The target was a head-tail joining protein from Pseudomonadota.

Target sequence: MTVFDAALLTLFADPNLAEDALWRPGGMGAGQAIRVIRVQPQPVVDIGGAKLVQDGTVFDVPAAVAPAIAERDTIEANGQLYRVQAPPMPTMDGRVYRLDVVAI

Starting binder sequence: NNRFSPEWKKIVLKLLKRVVREIRKELEKSPDDEKDEIIAGLRKILRYALERIFPGEDVEDLIAELL

This is the structural model for those sequences.
Amino acid sequence: MTVFDAALLTLFADPNLAEDALWRPGGMGAGQAIRVIRVQPQPVVDIGGAKLVQDGTVFDVPAAVAPAIAERDTIEANGQLYRVQAPPMPTMDGRVYRLDVVAI
Amino acid sequence: NNRFSPEWKKIVLKLLKRVVREIRKELEKSPDDEKDEIIAGLRKILRYALERIFPGEDVEDLIAELL
Repeated sequence: MTVFDAALLTLFADPNLAEDALWRPGGMGAGQAIRVIRVQPQPVVDIGGAKLVQDGTVFDVPAAVAPAIAERDTIEANGQLYRVQAPPMPTMDGRVYRLDVVAI
Repeated sequence: NNRFSPEWKKIVLKLLKRVVREIRKELEKSPDDEKDEIIAGLRKILRYALERIFPGEDVEDLIAELL
């Protein structure tokens, strides 16, 4: 484990930046406890003087903790269930997966 | 939701200062020819975190201050 892997785990362990979640491959089974960082929603596009608000939710997860995470898996966080709606996007040289999710 | 409060941002910036301190320990132990790569990796970690704290903002000045 590199010093950078350790630094990322420190960020994901922080109770102010990250939160507990439960990852269920295929949405099935008991699941696995993970830590996720929630990204705040942002307005995406200003079209013809009108703003569109993007309602999607984004979670980041350390790839080492959830290496097999995939589209159609579920994440449960703070009592809300989500489904991963797109293939996870690798970031941070593959150390973090960015998950576009939808509440279900 | 206090995720946007100045107090929340201050707490998470304190976390980043701790991360910098830990990576500087690794930097001190490292051969001179590896130091630039370690600094580049630290900048990447800081940028990642700051973009989650301050979404849509240019964080390069904050990175420079933390280094």

All structures and effects on binding were computed predictions, and none was confirmed by experiment.

## Design 1: E22→M + K25→A

Neither E22 nor K25, both in helix 1 of the starting binder, had a steady contact with the target. Introduced into this binder, E22→M + K25→A was a predicted improvement for binding, and the result became the best design so far.

M22 packed against target A6 and A7, and binder I23 also reached A7, while A25 stayed off the interface. Methionine probably suited these small nonpolar residues better than a charged glutamate, although the two replacements were not tested apart.

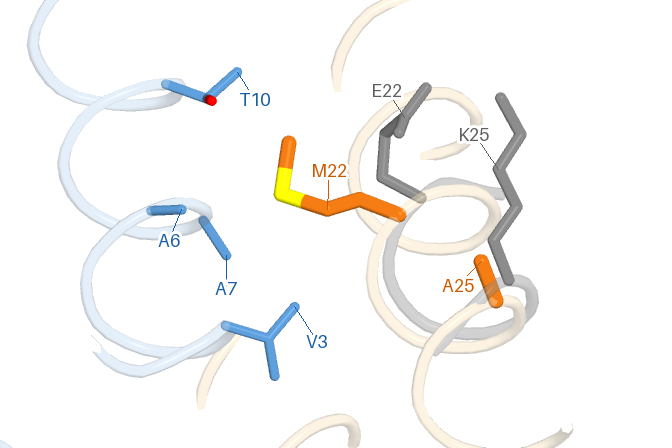
E22→M + K25→A near target V3, A6, A7 and T10, with old side chains in gray, new ones in orange and target residues in blue. The close-ups each come from a single predicted structure, whose polar contacts are dashed; the text goes by what most predictions agree on, which may be fewer bonds.

## Design 2: L16→Y + M22→Y

In helix 1, binder L16 grazed target L11, and M22 lay against target A6 and A7. Predicted binding worsened sharply with L16→Y + M22→Y, and the pair was dropped.

Y16 packed against target L11, but binder Y48 lost its contact with that residue, and Y22 found no steady partner. The rigid rings may have fitted poorly, one competing with Y48 and the other unable to follow the surface as methionine had.

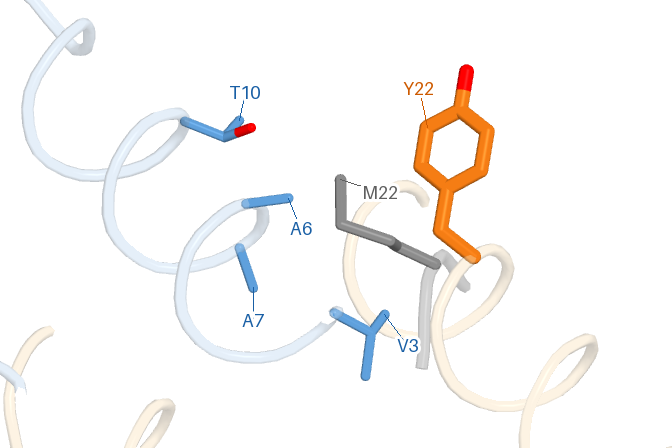
M22→Y beside target V3, A6, A7 and T10.

## Design 3: N1→S + Y48→L

Binder N1 had no steady target contact. Y48, in helix 2, touched target L8, L11, D60 and M92 and hydrogen-bonded to D60. The modelled effect of N1→S + Y48→L on binding was detrimental, so neither replacement was kept.

L48 touched only target I37 and M92, binder R52 lost its salt bridge to target D60, and contacts along helix 1 shifted. Leucine was probably too small to span the patch that the tyrosine ring had covered.

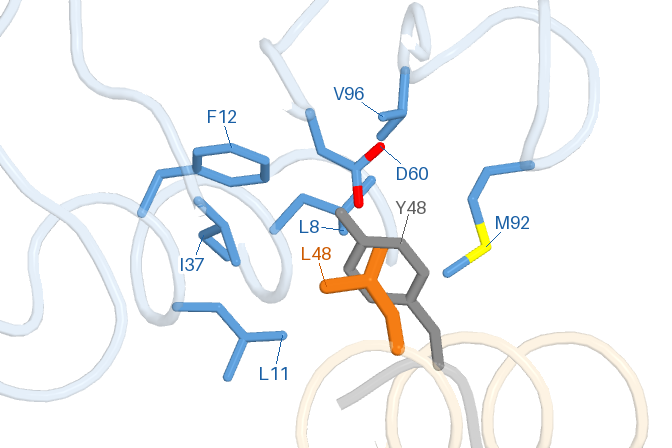
Y48→L among target L8, L11, I37, D60 and M92.

## Design 4: L15→R + E26→I

Along helix 1, binder L15 rested on target L11 and D14, and E26 on target V3. As far as binding the target went, L15→R + E26→I was predicted to be strongly detrimental, and the best design so far stood.

R15 formed a salt bridge with target D14 and touched T10 but left L11. I26 still met target V3, while binder M22 and I23 lost target A6 and V3, respectively. The new charge pair apparently could not repay the lost nonpolar packing.

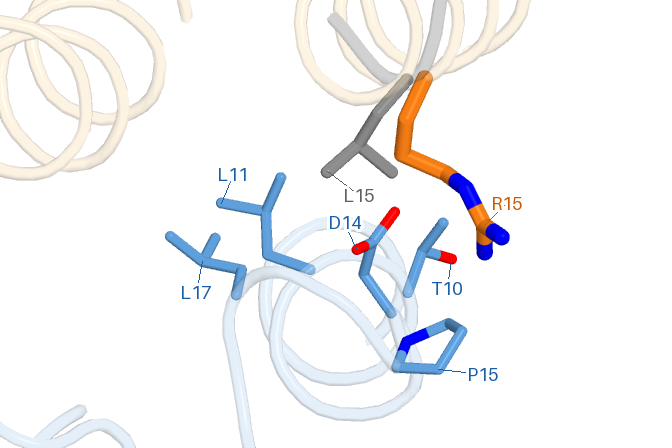
L15→R near target T10, L11, D14 and L17.

## Design 5: R52→I + E60→D

Binder R52, in helix 2, formed a salt bridge with target D60, whereas the binder's own E60, in helix 3, had no steady target contact. Introduced together, R52→I + E60→D improved predicted binding, and both were carried forward in the new best design so far.

I52 packed against target I37 and V39, and binder D60 stayed off the interface. Binder R3 and W8 gained hydrogen bonds to the backbone of target R38 and N16, respectively, though A49 lost target L11. Covering nonpolar side chains was probably worth more here than a salt bridge, which has to compete with water.

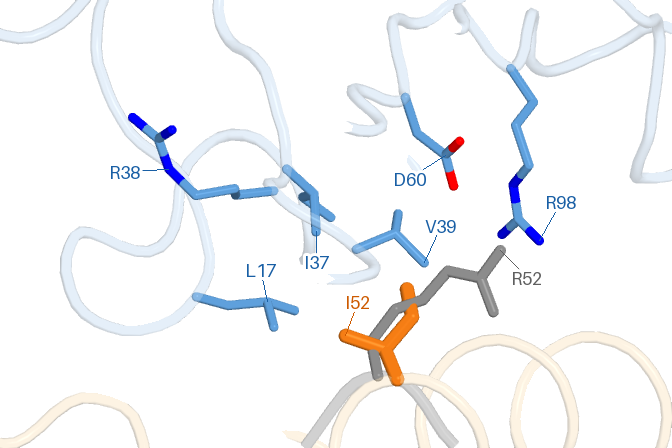
R52→I near target I37, R38, V39 and D60.

## Design 6: V12→H + Y48→F

Binder V12, in helix 1, touched target L17, while Y48 lay on target L8, L11 and M92 and hydrogen-bonded to D60. Predicted binding held about level with V12→H + Y48→F, and the pair was not adopted.

H12 reached target N16 as well as L17. F48 lost the hydrogen bond but kept the packing and added target F12 and V96. Elsewhere, binder W8 lost its bond to target N16. The ring at position 48 seemed to matter more than its hydroxyl, though gains and losses may have cancelled.

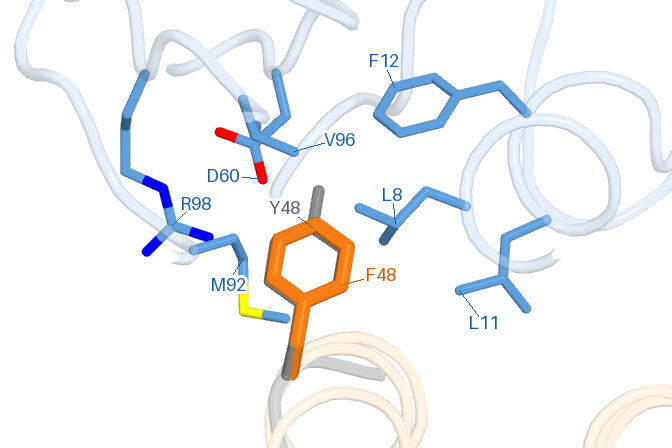
Y48→F among target L8, L11, F12, D60, M92 and V96.

## Design 7: I11→V + E37→D

Binder I11, in helix 1, leaned on target N16, and E37, in helix 2, only brushed target F4. The computed effect of I11→V + E37→D on binding was neutral, leaving the best design so far unchanged.

V11 and D37 made the same contacts as their predecessors. Each replacement removed one carbon while preserving the side chain's character, which these peripheral positions appeared to tolerate.

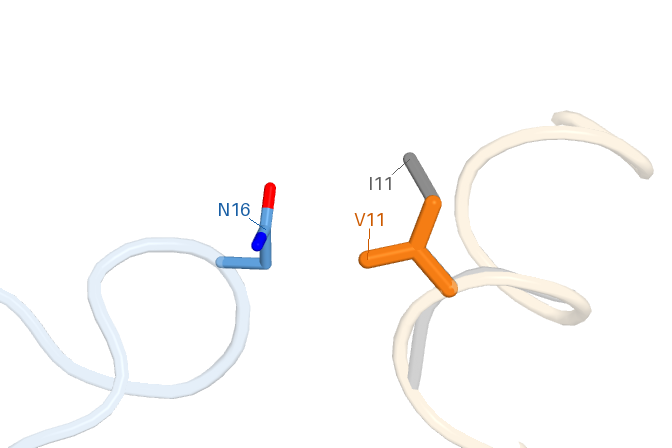
I11→V beside target N16.

## Design 8: I11→V + K44→H

Binder I11 touched target N16, and K44, in helix 2, packed against target M92 and D93, forming a salt bridge with the latter. For binding the target, I11→V + K44→H was predicted to be neutral, and it was not kept.

V11 again met target N16, while H44 kept target M92 but lost D93. Histidine is shorter than lysine and mostly uncharged, so the level outcome suggested that this salt bridge contributed little.

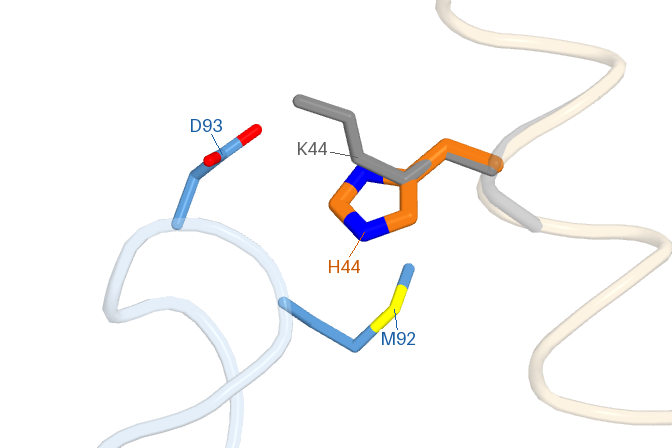
K44→H beside target M92 and D93.

## Design 9: R18→L + E26→R

In helix 1, binder R18 skimmed target T10, and E26 sat against target V3. In this binder, R18→L + E26→R was a predicted setback for binding and was discarded.

L18 had no steady contact, R26 still touched target V3, and binder I23 lost target A7. That small loss of packing may have contributed, but the contacts did not clearly explain the result.

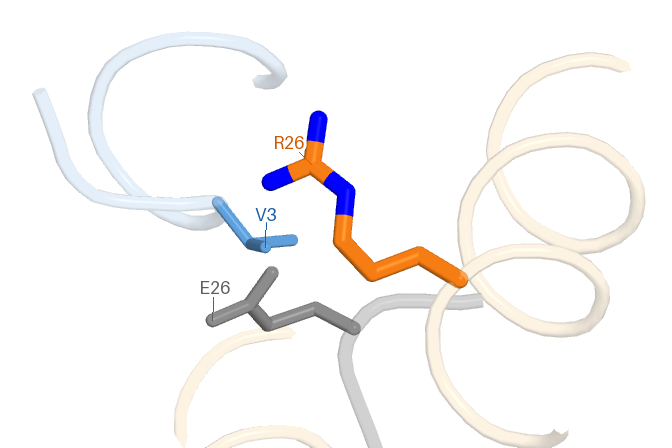
E26→R beside target V3.

## Design 10: L15→D + Y48→K

Binder L15 covered target L11, D14 and L17, and Y48 contacted target L8, L11, D60 and M92. With L15→D + Y48→K, computed binding fell far below that of the best design so far, which was retained.

D15 hydrogen-bonded to target N16 but put a negative charge beside D14. K48 formed a salt bridge with target D60, yet sat near the positive R98 and left L8 and L11. Binder R3 also lost its bond to target R38. Both replacements traded nonpolar packing for a nearby like charge, a likely cause of the large drop.

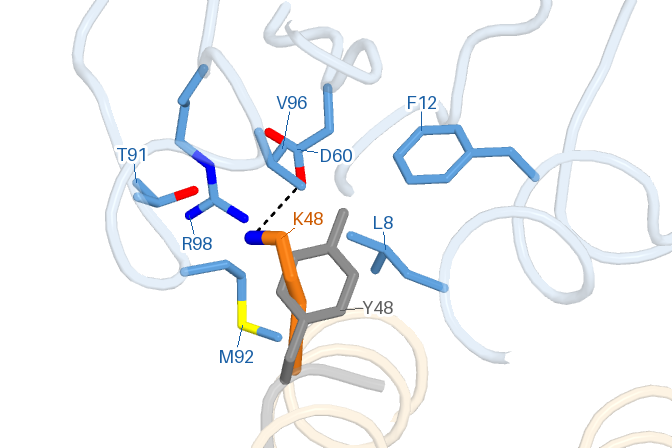
Y48→K among target L8, D60, M92, V96 and R98.

## Design 11: W8→T + Y48→W

Binder W8, in helix 1, touched target N16 and hydrogen-bonded to its backbone, while Y48 spanned target L8, L11, D60 and M92. The predicted effect of W8→T + Y48→W on binding was neutral, and neither was carried forward.

T8 touched target N16 without the hydrogen bond. W48 packed against target L8, F12, I37 and M92 and still hydrogen-bonded to D60. Like phenylalanine, tryptophan apparently supplied the broad aromatic face that suited this patch.

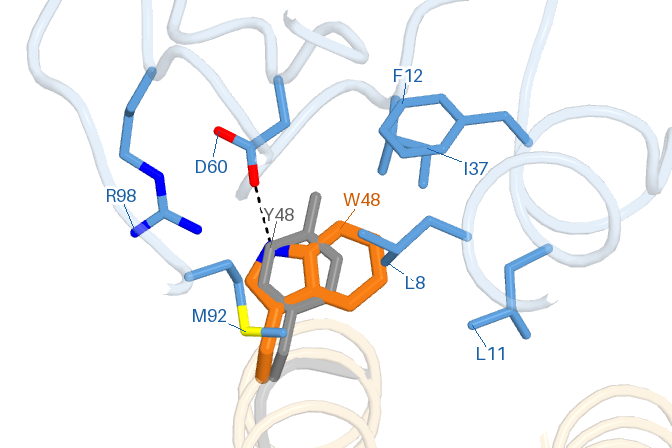
Y48→W among target L8, F12, I37, D60 and M92.

## Design 12: E37→K + Y48→I

In helix 2, binder E37 made only glancing contact with target F4, and Y48 was seated against target L8, L11, D60 and M92. As far as predicted binding went, E37→K + Y48→I was highly detrimental, and it was set aside.

K37 remained marginal, while I48 merely grazed target L8, I37, D60 and M92. Binder I52 also lost target I37. A short, branched side chain probably left the site underfilled, as leucine seemed to, though the charge reversal at binder position 37 could have added to the cost.

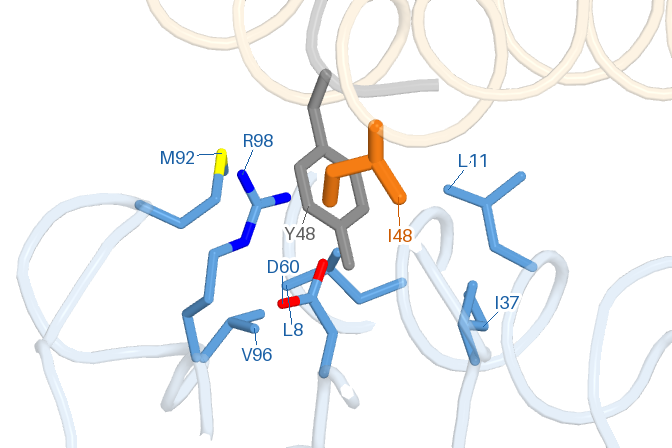
Y48→I among target L8, L11, I37, D60 and M92.

## Design 13: V12→K + E37→W

Binder V12 rested on target L17, and E37 lay at the fringe of target F4. Introduced into the best design so far, V12→K + E37→W set modelled binding back and was not kept.

K12 touched target N16 and L17 and hydrogen-bonded to the N16 backbone, while W37 gained no packing despite its size. Binder R3 and W8 lost their hydrogen bonds to the target backbone, which may have outweighed the bond that lysine added.

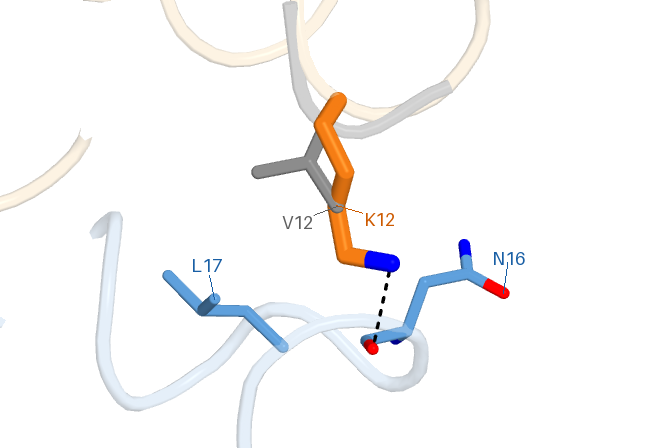
V12→K beside target N16 and L17.

## Design 14: I38→V + K44→R

In helix 2, binder I38 packed against target F4, and K44 touched target M92 and paired with D93. Binding was predicted to hold with I38→V + K44→R, and the best design so far stayed in place.

The shorter V38 only just reached target F4, while R44 preserved both the M92 contact and the salt bridge. Arginine seemed a fair substitute for lysine, and close packing from position 38 appeared dispensable.

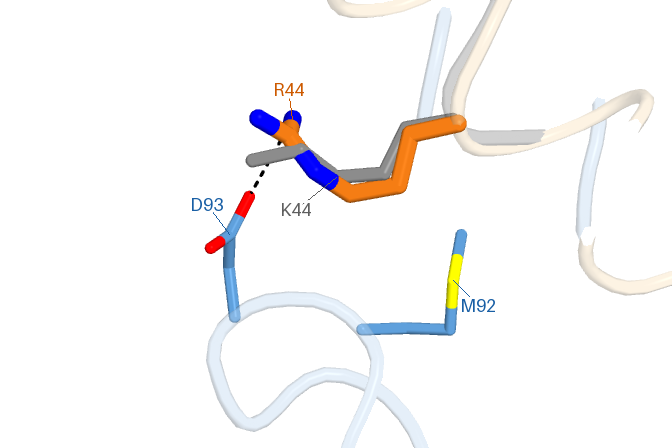
K44→R beside target M92 and D93.

## Design 15: L15→K + M22→A

Binder L15 lay on target L11, D14 and L17, and M22 stretched across target V3, A6, A7 and T10. The expected effect of L15→K + M22→A on binding was detrimental, and the pair was dropped.

K15 made only a salt bridge with target D14, and A22 had no steady contact. Binder I23 and I38 also lost target F4. The likely cost was the loss of nonpolar contact along helix 1, which pairing with target D14 again did not offset.

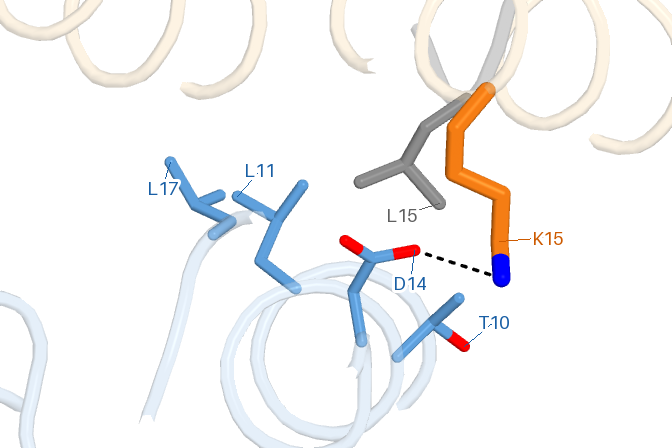
L15→K near target T10, L11, D14 and L17.

## Design 16: V12→L + I45→T

Binder V12 touched target L17, and I45, in helix 2, packed against target F4 and M92. For binding the target, V12→L + I45→T was predicted to be beneficial, and this became the best design so far.

L12 reached both target N16 and L17, and binder A49 regained target L11. T45 only brushed target F4, A7 and M92, and binder L15, M22 and I38 each lost some contact. Leucine may have helped by extending its reach while sparing the nearby hydrogen bonds to the target backbone, but these mixed changes did not fully explain the gain.

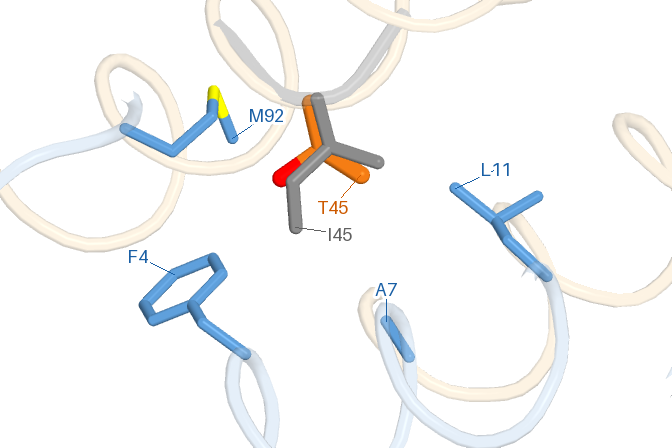
I45→T near target F4, A7, L11 and M92.

## Design 17: F4→I + I52→T

The binder's F4, in its opening loop, lay against target Q40, and I52 covered target I37 and V39. Introduced into this binder, F4→I + I52→T was a large setback for predicted binding and was discarded.

I4 had no steady contact. T52 kept target V39 and made a backbone-to-backbone hydrogen bond with Q40, but lost I37. Binder R3 and W8 also lost their bonds to the target backbone. The smaller side chains may have unseated this end of the binder, with polar threonine a poorer match for target I37.

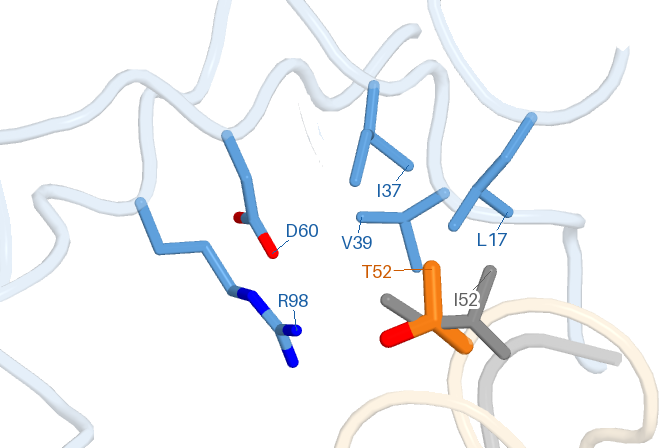
I52→T near target L17, I37, V39 and D60.

## Design 18: R3→Y + I23→V

Binder R3, in the opening loop, touched target R38 and hydrogen-bonded to its backbone, while I23, in helix 1, packed against target V3, F4 and A7. Computed binding worsened with R3→Y + I23→V, and neither was kept.

Y3 made no steady contact, V23 reached only target V3, and binder M22 lost that same residue. The missing hydrogen bond, the thinner packing on the target helix, or both could have accounted for the decline.

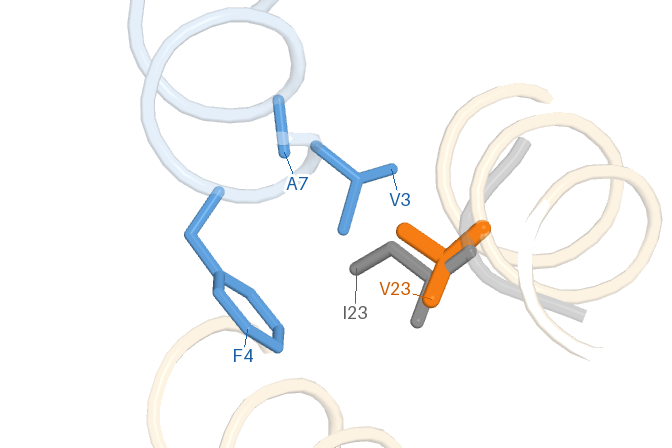
I23→V beside target V3, F4 and A7.

## The best design overall

Design 16 was the best overall, with far better predicted binding than the starting binder. It carried V12→L + E22→M + K25→A + I45→T + R52→I + E60→D, and its interface was modelled with confidence.

Final binder sequence: NNRFSPEWKKILLKLLKRVVRMIRAELEKSPDDEKDEIIAGLRKTLRYALEIIFPGEDVDDLIAELL

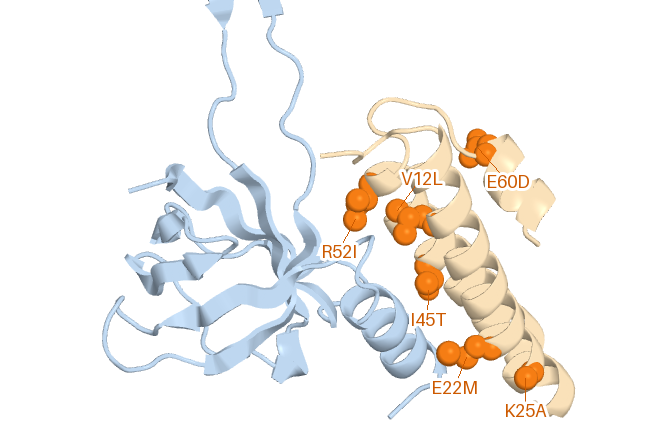
The final complex, with the target in pale blue, the binder in pale orange and side chains that differ from the start as orange spheres.

## What this target wanted from a binder

The predictions favored well-fitted nonpolar packing from two binder helices, though the role of each position was inferred from paired replacements. On helix 1, they favored L12 against target N16 and L17, L15 against target L11, and flexible M22 with I23 over target V3, F4, A6 and A7. On helix 2, they favored an aromatic residue at position 48 (Y, F or W) near target L8, D60 and M92, and isoleucine at 52 against target I37 and V39. In the opening loop, they favored keeping R3 bonded to the backbone of target R38 and binder F4 against target Q40. Binder positions 11, 38 and 44 tolerated modest changes.

The predictions disfavored designs with a charge at binder position 15, a nonaromatic residue at 48, tyrosine or alanine at 22, smaller side chains at 23 or 52, or a replacement of E26. Above all, they argued against giving up nonpolar contact to gain a salt bridge with target D14 or D60.